# Designing a minibinder for a Gfo/Idh/MocA family protein

The target is a Gfo/Idh/MocA family protein from Pseudomonadota, possibly just one domain of it.

Target sequence: MTSDAVRIGVAGLGRAFMLMLPTFCADTRVRLVACAAPRAESRDAFEAEFGGTGYSDVEAMAADPEVEAIYVATPHQMHAEHVE

Starting binder: MKLKKLEIYYFDTEEERLKFLLELLKSGKPKGFGLDEILKEFNKYKSAFKDVDFIEGIFVVYKDGKRIFIIIARKKNKPAVLIFTFED

The predicted pose of the binder on its target:
């Protein structure tokens, strides 16, 4: 039973999210309950596959009481700080 | 926002890291952060990322009156978590 799973909102539905997705889906202690992305097409696809609620911006998602933590899916710029 | 604490943890396996991560995230409340604000904060502390092989993800939570940024990375070829705790 996984009713105690951590409820996660995903900020950004690009490549970084897609690379992390197998890890999220393999563990029943993780539940994807929301996403934030600028394109409705992306939000609709997320909702179709995982359920939950799509938002056009992160602050709206952060206000959702179902969301316990936000995964930020754009770590490339942290490498850019180090390399570029 | 002022950095109060930086912690770095290493794990032998990704499963051990995930268990630690999920306990850390439990019952948190995220605060909305713009991406630029997050990146500016991490840029100030570049030295903390020495020997990081790559970043696997970033979690943002607000817990116990503090903003917590949790970086999941491979560092020195081991699963690792870097935790930045900021006080408002």
């Amino acid at each position: 039973m996984t009713s105690d799973a951590v409820r996660i909102g995903v900020a950004g539905l690009g490549r970084a999210f897609m690379l992390m997705l197998p890890t999220f889906c393999a563990d029943t202690r993780v539940r994807l309950v929301a996403c934030a992305a600028p394109r409705a097409e992306s939000r609709d696809a997320f909702e179709a596959e995982f359920g939950g609620t799509g938002y056009s911006d992160v602050e709206a998602m952060a206000a959702d009481p179902e969301v316990e933590a936000i995964y930020v899916a754009t770590p490339h710029q942290m490498h850019a700080e180090h390399v570029e | 926002m002022k950095l109060k604490k930086l912690e770095i943890y290493y794990f032998d396996t990704e499963e051990e890291r995930l268990k630690f991560l999920l306990e850390l995230l439990k019952s948190g409340k995220p605060k909305g952060f713009g991406l630029d604000e997050i990146l500016k904060e991490f840029n100030k502390y570049k030295s903390a990322f020495k020997d990081v092989d790559f970043i696997e993800g970033i979690f943002v939570v607000y817990k116990d009156g503090k903003r917590i940024f949790i970086i999941i990375a491979r560092k020195k070829n081991k699963p690792a978590v870097l935790i930045f705790t900021f006080e408002d």

All structures and binding outcomes here come from prediction rather than measurement.

## Candidate 1

Q: In the starting binder, the first template, Phe59 (strand 2) rests against target Ile8, Phe24 and Tyr71. Leu39 (helix 2) grazes target Met78, and loop residue Gly65 has no lasting contact. Does Leu39Lys + Phe59Val + Gly65Pro help or hurt?

A: It hurts badly in the prediction, and no reliable complex emerges. Valine may be too short for that hydrophobic patch, though the other substitutions could contribute.

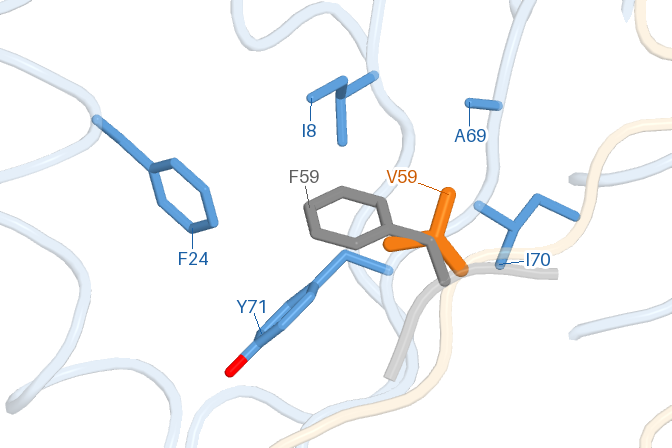
Phe59Val, with the old side chain gray, the new one orange, and target residues including Ile8, Phe24 and Tyr71 blue. Here and below, any dashes link polar atoms that lie close in one sampled model; the text counts only contacts that most of the models share.

## Candidate 2

Q: Binder Leu35 (helix 2) brushes target Val72, while binder Ile72 (strand 3) has no regular partner. How does Leu35Arg + Ile72Gln look for binding?

A: Poor; predicted binding deteriorates, and the binder's placement is uncertain. Both substitutions replace hydrophobic side chains with polar ones, so neither can be singled out.

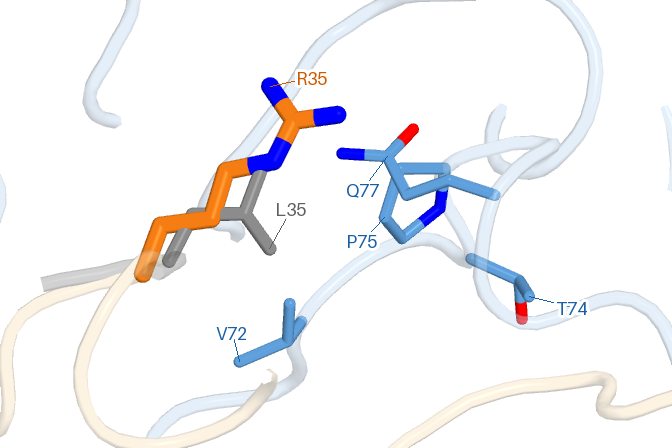
Leu35Arg near target Val72, Thr74, Pro75 and Gln77.

## Candidate 3

Q: Binder loop residue Pro30 nestles among target Ala62 and Val67 through Ile70. Phe42 (helix 2) makes no consistent contact. Would Pro30Tyr + Phe42Ile be a step backward?

A: Yes, modelled binding worsens, with no dependable pose. Tyrosine may be too bulky for proline's niche, although it is not tested alone.

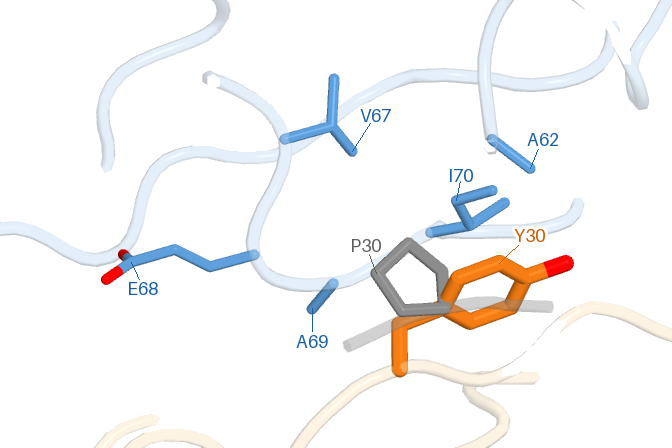
Pro30Tyr beside target Ala62 and Val67 through Ile70.

## Candidate 4

Q: Binder Phe33 (loop), Phe42 and Asn43 (both helix 2) all lack stable target contacts. Does Phe33Asn + Phe42Arg + Asn43Arg help or hurt?

A: It hurts, by prediction, leaving the docking unresolved. The contacts offer no explanation, but losing the aromatic rings might unsettle the binder's own fold.

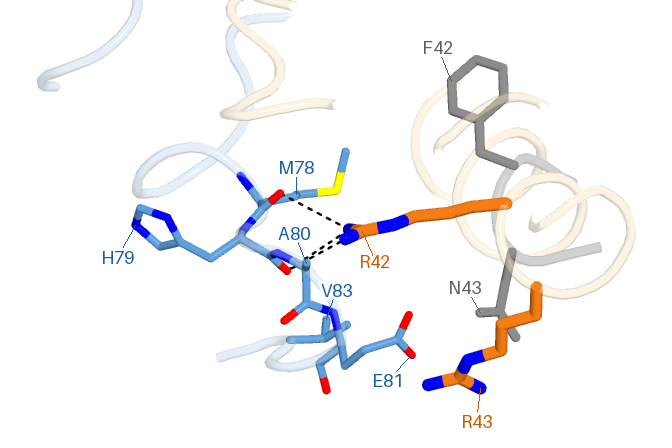
Phe42Arg + Asn43Arg near target Met78, His79, Ala80, Glu81 and Val83.

## Candidate 5

Q: Binder Leu35 skims target Val72, and Glu56 (strand 2) lightly touches target Met20 and Tyr71. How does Leu35Phe + Glu56Thr look?

A: Poor; computed binding declines and no trustworthy arrangement appears. Such faint original contacts do not account for the loss.

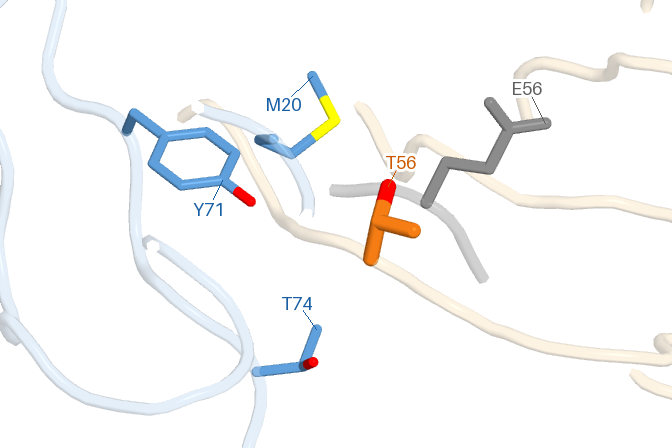
Glu56Thr near target Met20, Tyr71 and Thr74.

## Candidate 6

Q: Binder Leu22 (helix 1) lies against target Val6, Arg29 and Val30. On strand 2, Ile55 meets target Pro75, and Phe59 covers target Ile8, Phe24 and Tyr71. Would Leu22Lys + Ile55Ser + Phe59Val be a step backward?

A: Yes, a large one in the prediction, with no credible complex. Each substitution plausibly weakens hydrophobic packing, and lysine also brings positive charge toward target Arg29.

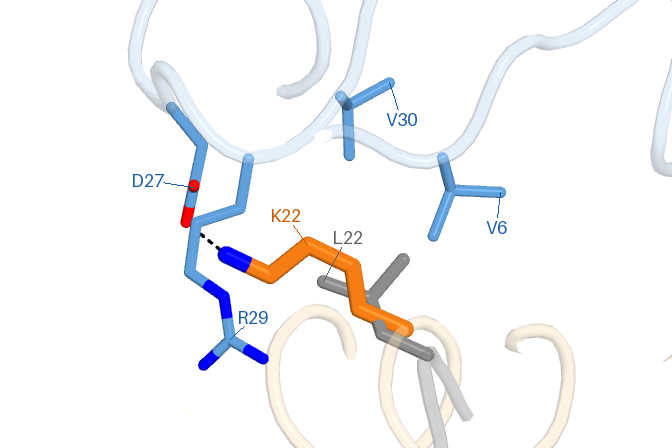
Leu22Lys beside target Val6, Asp27, Arg29 and Val30.

## Candidate 7

Q: Binder Ile72, on strand 3, has no persistent target contact. Does Ile72Gln alone help or hurt?

A: It hurts predicted binding. Glutamine finds no partner either. Binder Lys26 gains contact with target Val6, and Phe33 with target Val58 and Val72, but Phe59 loses target Phe24 and Ser27 loses its hydrogen bond to target Glu68. Isoleucine may therefore support the interface indirectly.

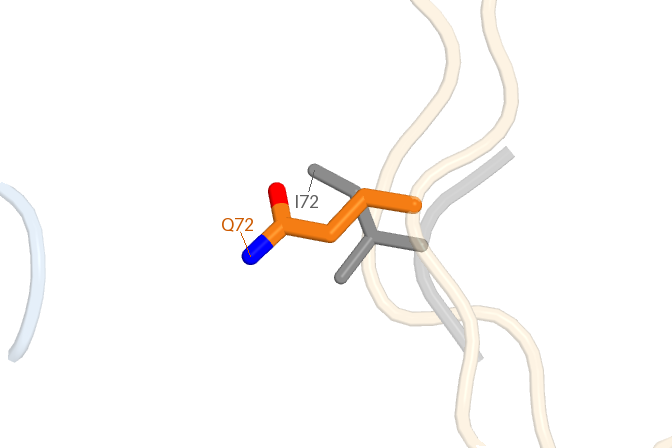
Ile72Gln, with no target residue close enough to draw.

## Candidate 8

Q: On binder helix 1, Leu18 touches target Asp27, and Leu25 touches target Val6 and Ala69. Lys46 (helix 2) has no firm contact. How does Leu18Lys + Leu25Gln + Lys46His look?

A: Very poor; modelled binding drops sharply and the pose is unreliable. Lysine could in principle pair with target Asp27, but stripping leucines from the helix's contact face probably costs more.

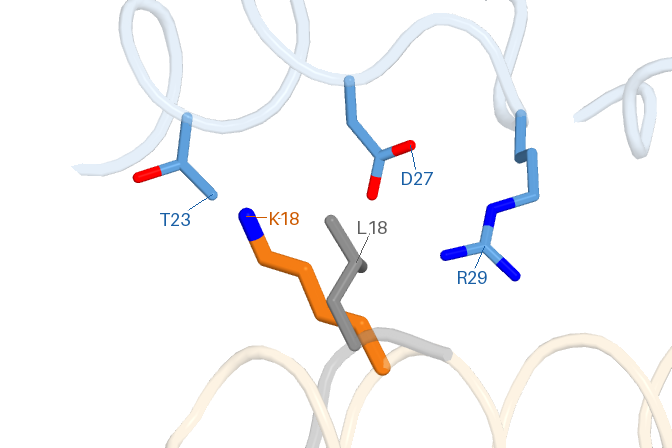
Leu18Lys near target Thr23, Asp27 and Arg29.

## Candidate 9

Q: Binder Pro30 sits among target Ala62 and Val67 through Ile70. On strand 2, Phe59 meets target Ile8, Phe24 and Tyr71, while Val61 grazes target Glu68 and Ala69. Would Pro30Ala + Phe59Leu + Val61Ile be a step backward?

A: No, a predicted step forward, and this becomes the template. Ala30 keeps most of proline's contacts and forms a backbone hydrogen bond with target Val67, perhaps using the amide hydrogen that proline lacks. Leu59 retains target Tyr71, and the longer Ile61 settles against target Ala69. The credit cannot be divided among them.

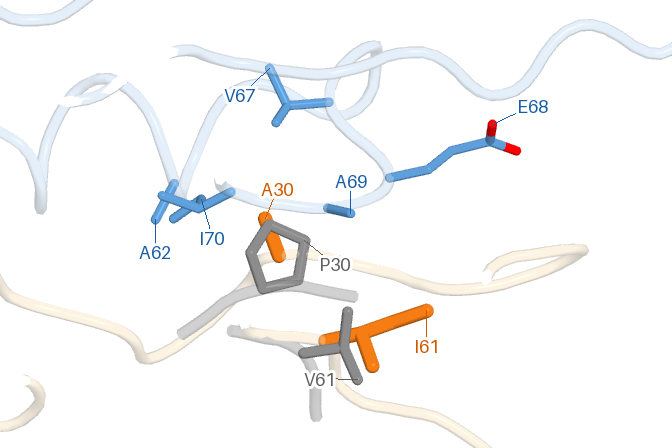
Pro30Ala + Val61Ile beside target Ala62 and Val67 through Ile70.

## Candidate 10

Q: In the new template, Leu18 (helix 1) leans on target Thr23 and Asp27. Does Leu18Met help or hurt?

A: It helps predicted binding and is carried forward. Met18 keeps target Asp27 and trades Thr23 for Phe24, which binder Ile72 now also contacts. Methionine's longer, flexible chain probably reaches the aromatic ring more easily.

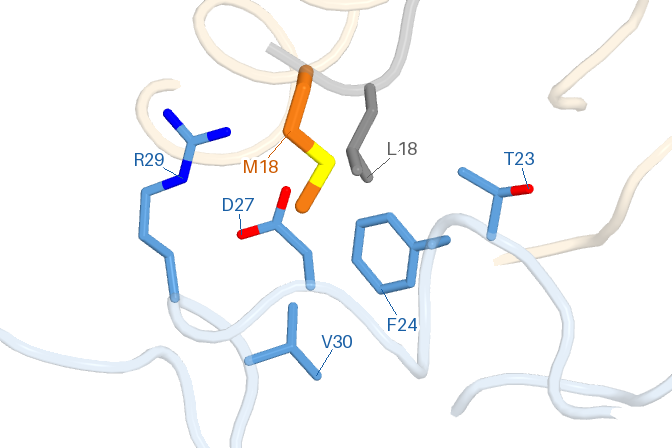
Leu18Met near target Thr23, Phe24 and Asp27.

## Candidate 11

Q: Binder Leu35 now contacts target Val58, and binder Ile72 contacts target Phe24. How does Leu35Arg + Ile72Gln look on this template?

A: Very poor; computed binding falls steeply, with no convincing pose. Ile72Gln is the likelier cause, since it is unfavorable alone in candidate 7 and here replaces a hydrophobic partner of target Phe24.

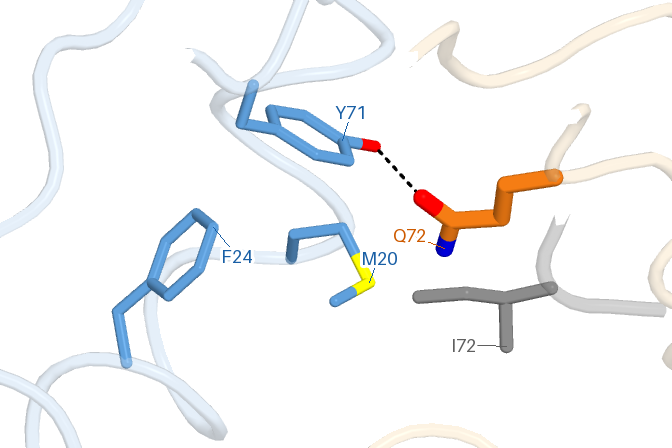
Ile72Gln near target Met20, Phe24 and Tyr71.

## Candidate 12

Q: On binder strand 2, Ile58 and Val60 form backbone hydrogen bonds with target Val72 and Ile70, respectively. Each also lies against its partner, and Ile58 reaches target Met78. Would Ile58Phe + Val60Tyr be a step backward?

A: No, more like standing still in the prediction, so the template stays. Phe58 keeps isoleucine's contacts, while Tyr60 keeps only the hydrogen bond. The pairing runs through the backbone, which may explain why aromatic side chains are tolerated.

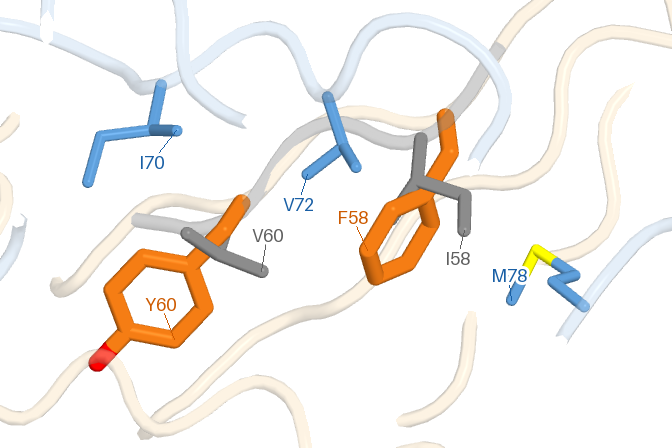
Ile58Phe + Val60Tyr beside target Ile70, Val72 and Met78.

## Candidate 13

Q: Binder Lys46 (helix 2) rests on target Val83. Does Lys46Arg help or hurt?

A: Neither, as modelled, and it is not kept. Arginine preserves the charge but holds no regular contact, and binder Ile38 loses target Val72. These contacts seem to contribute little.

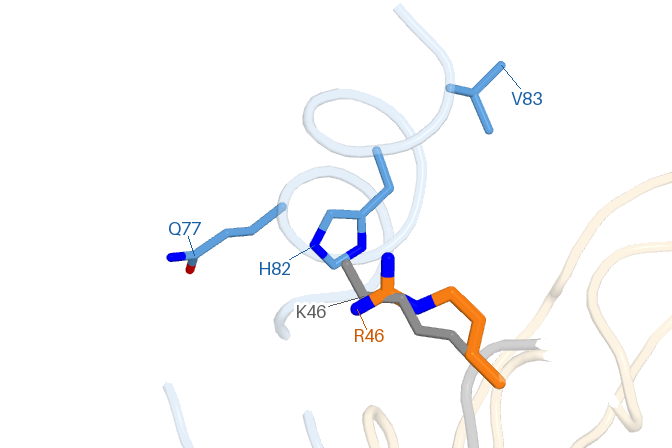
Lys46Arg near target Gln77, His82 and Val83.

## Candidate 14

Q: Binder Lys19 (helix 1) only brushes target Arg29. How does Lys19Ile look?

A: Unremarkable, with predicted binding about the same and the template retained. Isoleucine touches the arginine just as lightly, suggesting that this position is peripheral.

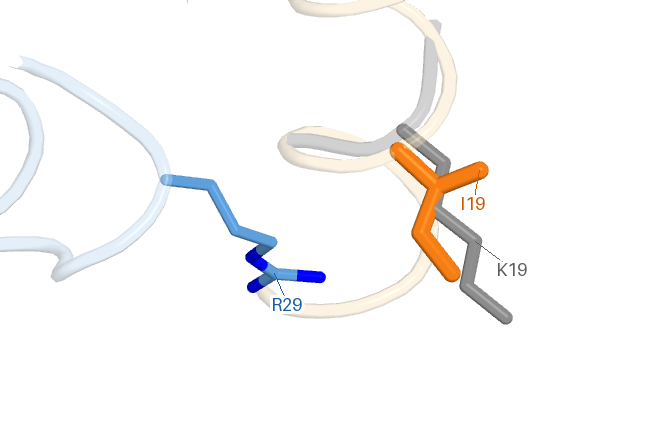
Lys19Ile near target Arg29.

## Candidate 15

Q: Binder Ala30 fits among target Ala62, Val67, Ala69 and Ile70. Val60 touches target Ile70 and pairs with its backbone, while Phe49 (helix 2) has no lasting contact. Would Ala30Tyr + Phe49Leu + Val60Lys be a step backward?

A: Yes, predicted binding worsens greatly, and no pose can be trusted. As in candidate 3, tyrosine may crowd the niche, while lysine adds charge beside a hydrophobic residue.

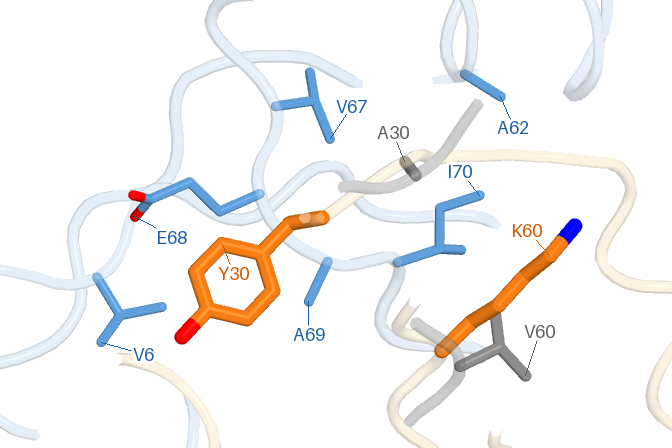
Ala30Tyr + Val60Lys, laid onto the template's pose, near target Ala62 and Val67 through Ile70.

## Candidate 16

Q: Binder Phe33 (loop) touches target Ile70. On strand 2, Glu56 makes a backbone hydrogen bond to target Tyr71, and Leu59 meets target Phe24 and Tyr71. Does Phe33Asp + Glu56Leu + Leu59Ser help or hurt?

A: It hurts severely in the model, leaving the complex undefined. Aspartate and serine are probably poor partners for these nonpolar surfaces, though the role of Glu56Leu is unclear.

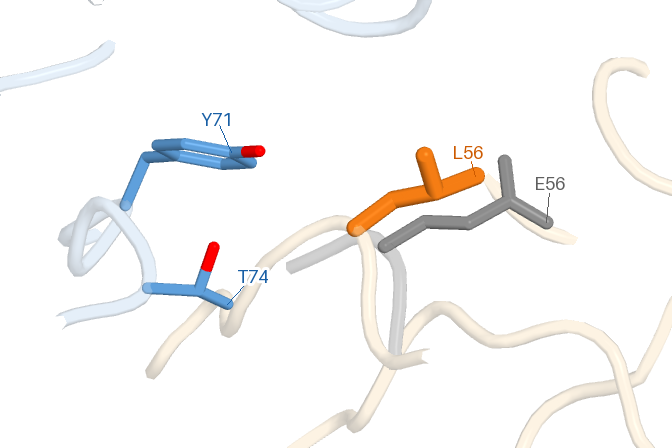
Glu56Leu, laid onto the template's pose, near target Tyr71 and Thr74.

## Candidate 17

Q: Binder Glu15 (helix 1) forms a salt bridge with target Arg29 but sits near the like-charged Asp27. On strand 2, Phe54 has no consistent contact, while Ile58 pairs with target Val72 and touches Met78. How does Glu15Gln + Phe54Asp + Ile58Gln look?

A: Very poor; predicted binding deteriorates markedly, without a reliable placement. Removing the salt bridge, making the strand more polar, or both could be responsible.

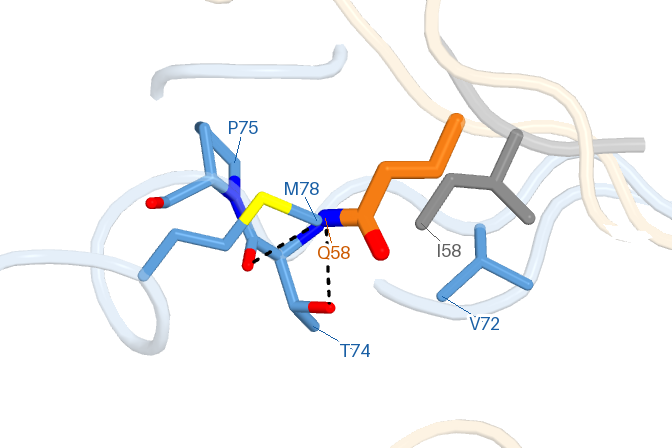
Ile58Gln near target Val72, Thr74, Pro75 and Met78.

## Candidate 18

Q: Binder Leu21 (helix 1) sits against target Phe24. Would Leu21Trp be a step backward?

A: Yes, a large one for computed binding. The pose shifts, and tryptophan merely skims target Phe24 and Val30. Binder Met18 and Leu25 both lose target Phe24, although Leu25 picks up target Ala69. The bulky ring probably pries the helix away from its hydrophobic anchor.

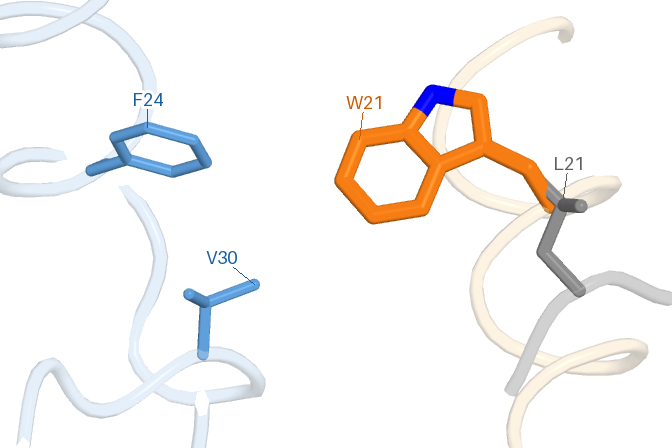
Leu21Trp beside target Phe24 and Val30.

## Candidate 19

Q: Binder loop residue Lys31 shares a backbone hydrogen bond with target Ala62, and Leu35 (helix 2) contacts target Val58. Does Lys31Val + Leu35Arg help or hurt?

A: It helps predicted binding and becomes the template. Val31 only grazes target Ala62 and Ile70, and Arg35 has no stable partner. However, binder Phe33 now meets target Val58 and Val72, and Ala30 takes over from Lys29 in bonding to the backbone of target Glu68. The gain may come from a reseated loop, with neither substitution isolated. Arginine is evidently tolerated here, which strengthens the case against Ile72Gln in candidates 2 and 11.

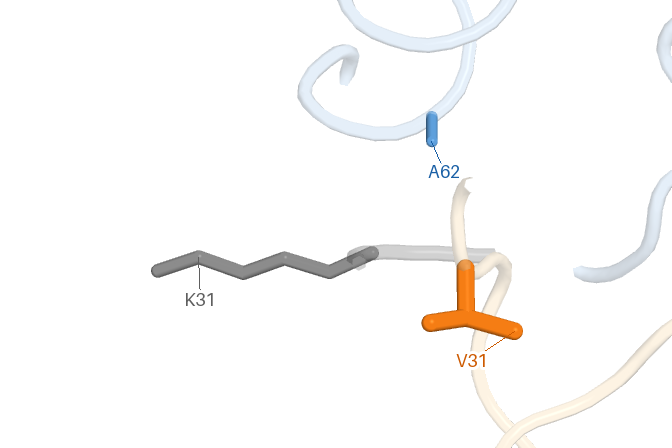
Lys31Val near target Ala62.

## The best design

Candidate 19 is the best overall, with far better predicted binding than the start and a confidently modelled interface. It carries Leu18Met + Pro30Ala + Lys31Val + Leu35Arg + Phe59Leu + Val61Ile.

Final binder: MKLKKLEIYYFDTEEERMKFLLELLKSGKAVGFGRDEILKEFNKYKSAFKDVDFIEGILVIYKDGKRIFIIIARKKNKPAVLIFTFED

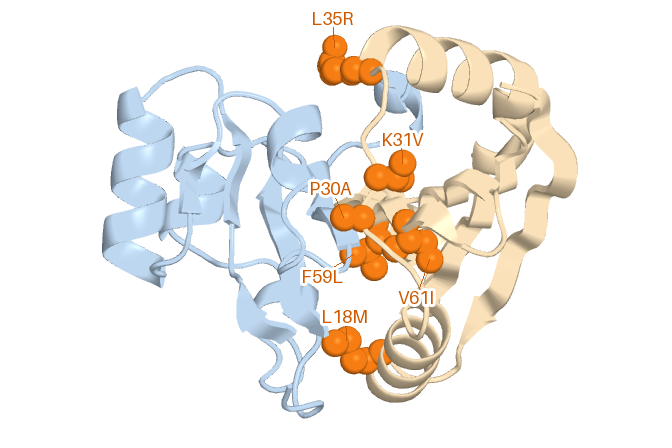
The final complex, with the target pale blue, the binder pale orange, and side chains that differ from the start as orange spheres.

## What this target wants from a binder

The predictions favor a hydrophobic cluster around target Phe24, built from binder Met18, Leu21, Leu25, Leu59 and Ile72. Single substitutions give the clearest evidence: methionine is preferred to leucine at 18, leucine to tryptophan at 21, and isoleucine to glutamine at 72.

They also favor a binder strand paired with the target's backbone, with positions 55, 58 and 60 bonding to target Met78, Val72 and Ile70. Aromatic side chains are tolerated at 58 and 60, while Leu59 and Ile61 cover target Tyr71 and Ala69. In the binder's loop, the favored arrangement is a small Ala30 with a free backbone amide, and Phe33 against target Val58 and Val72. Salt bridges join binder Glu15 to target Arg29 and Lys46 to target Glu84, though their value is not isolated.

Combined substitutions argue more tentatively against tyrosine at binder position 30, valine or serine at 59, and polar replacements for the hydrophobic residues that line the interface.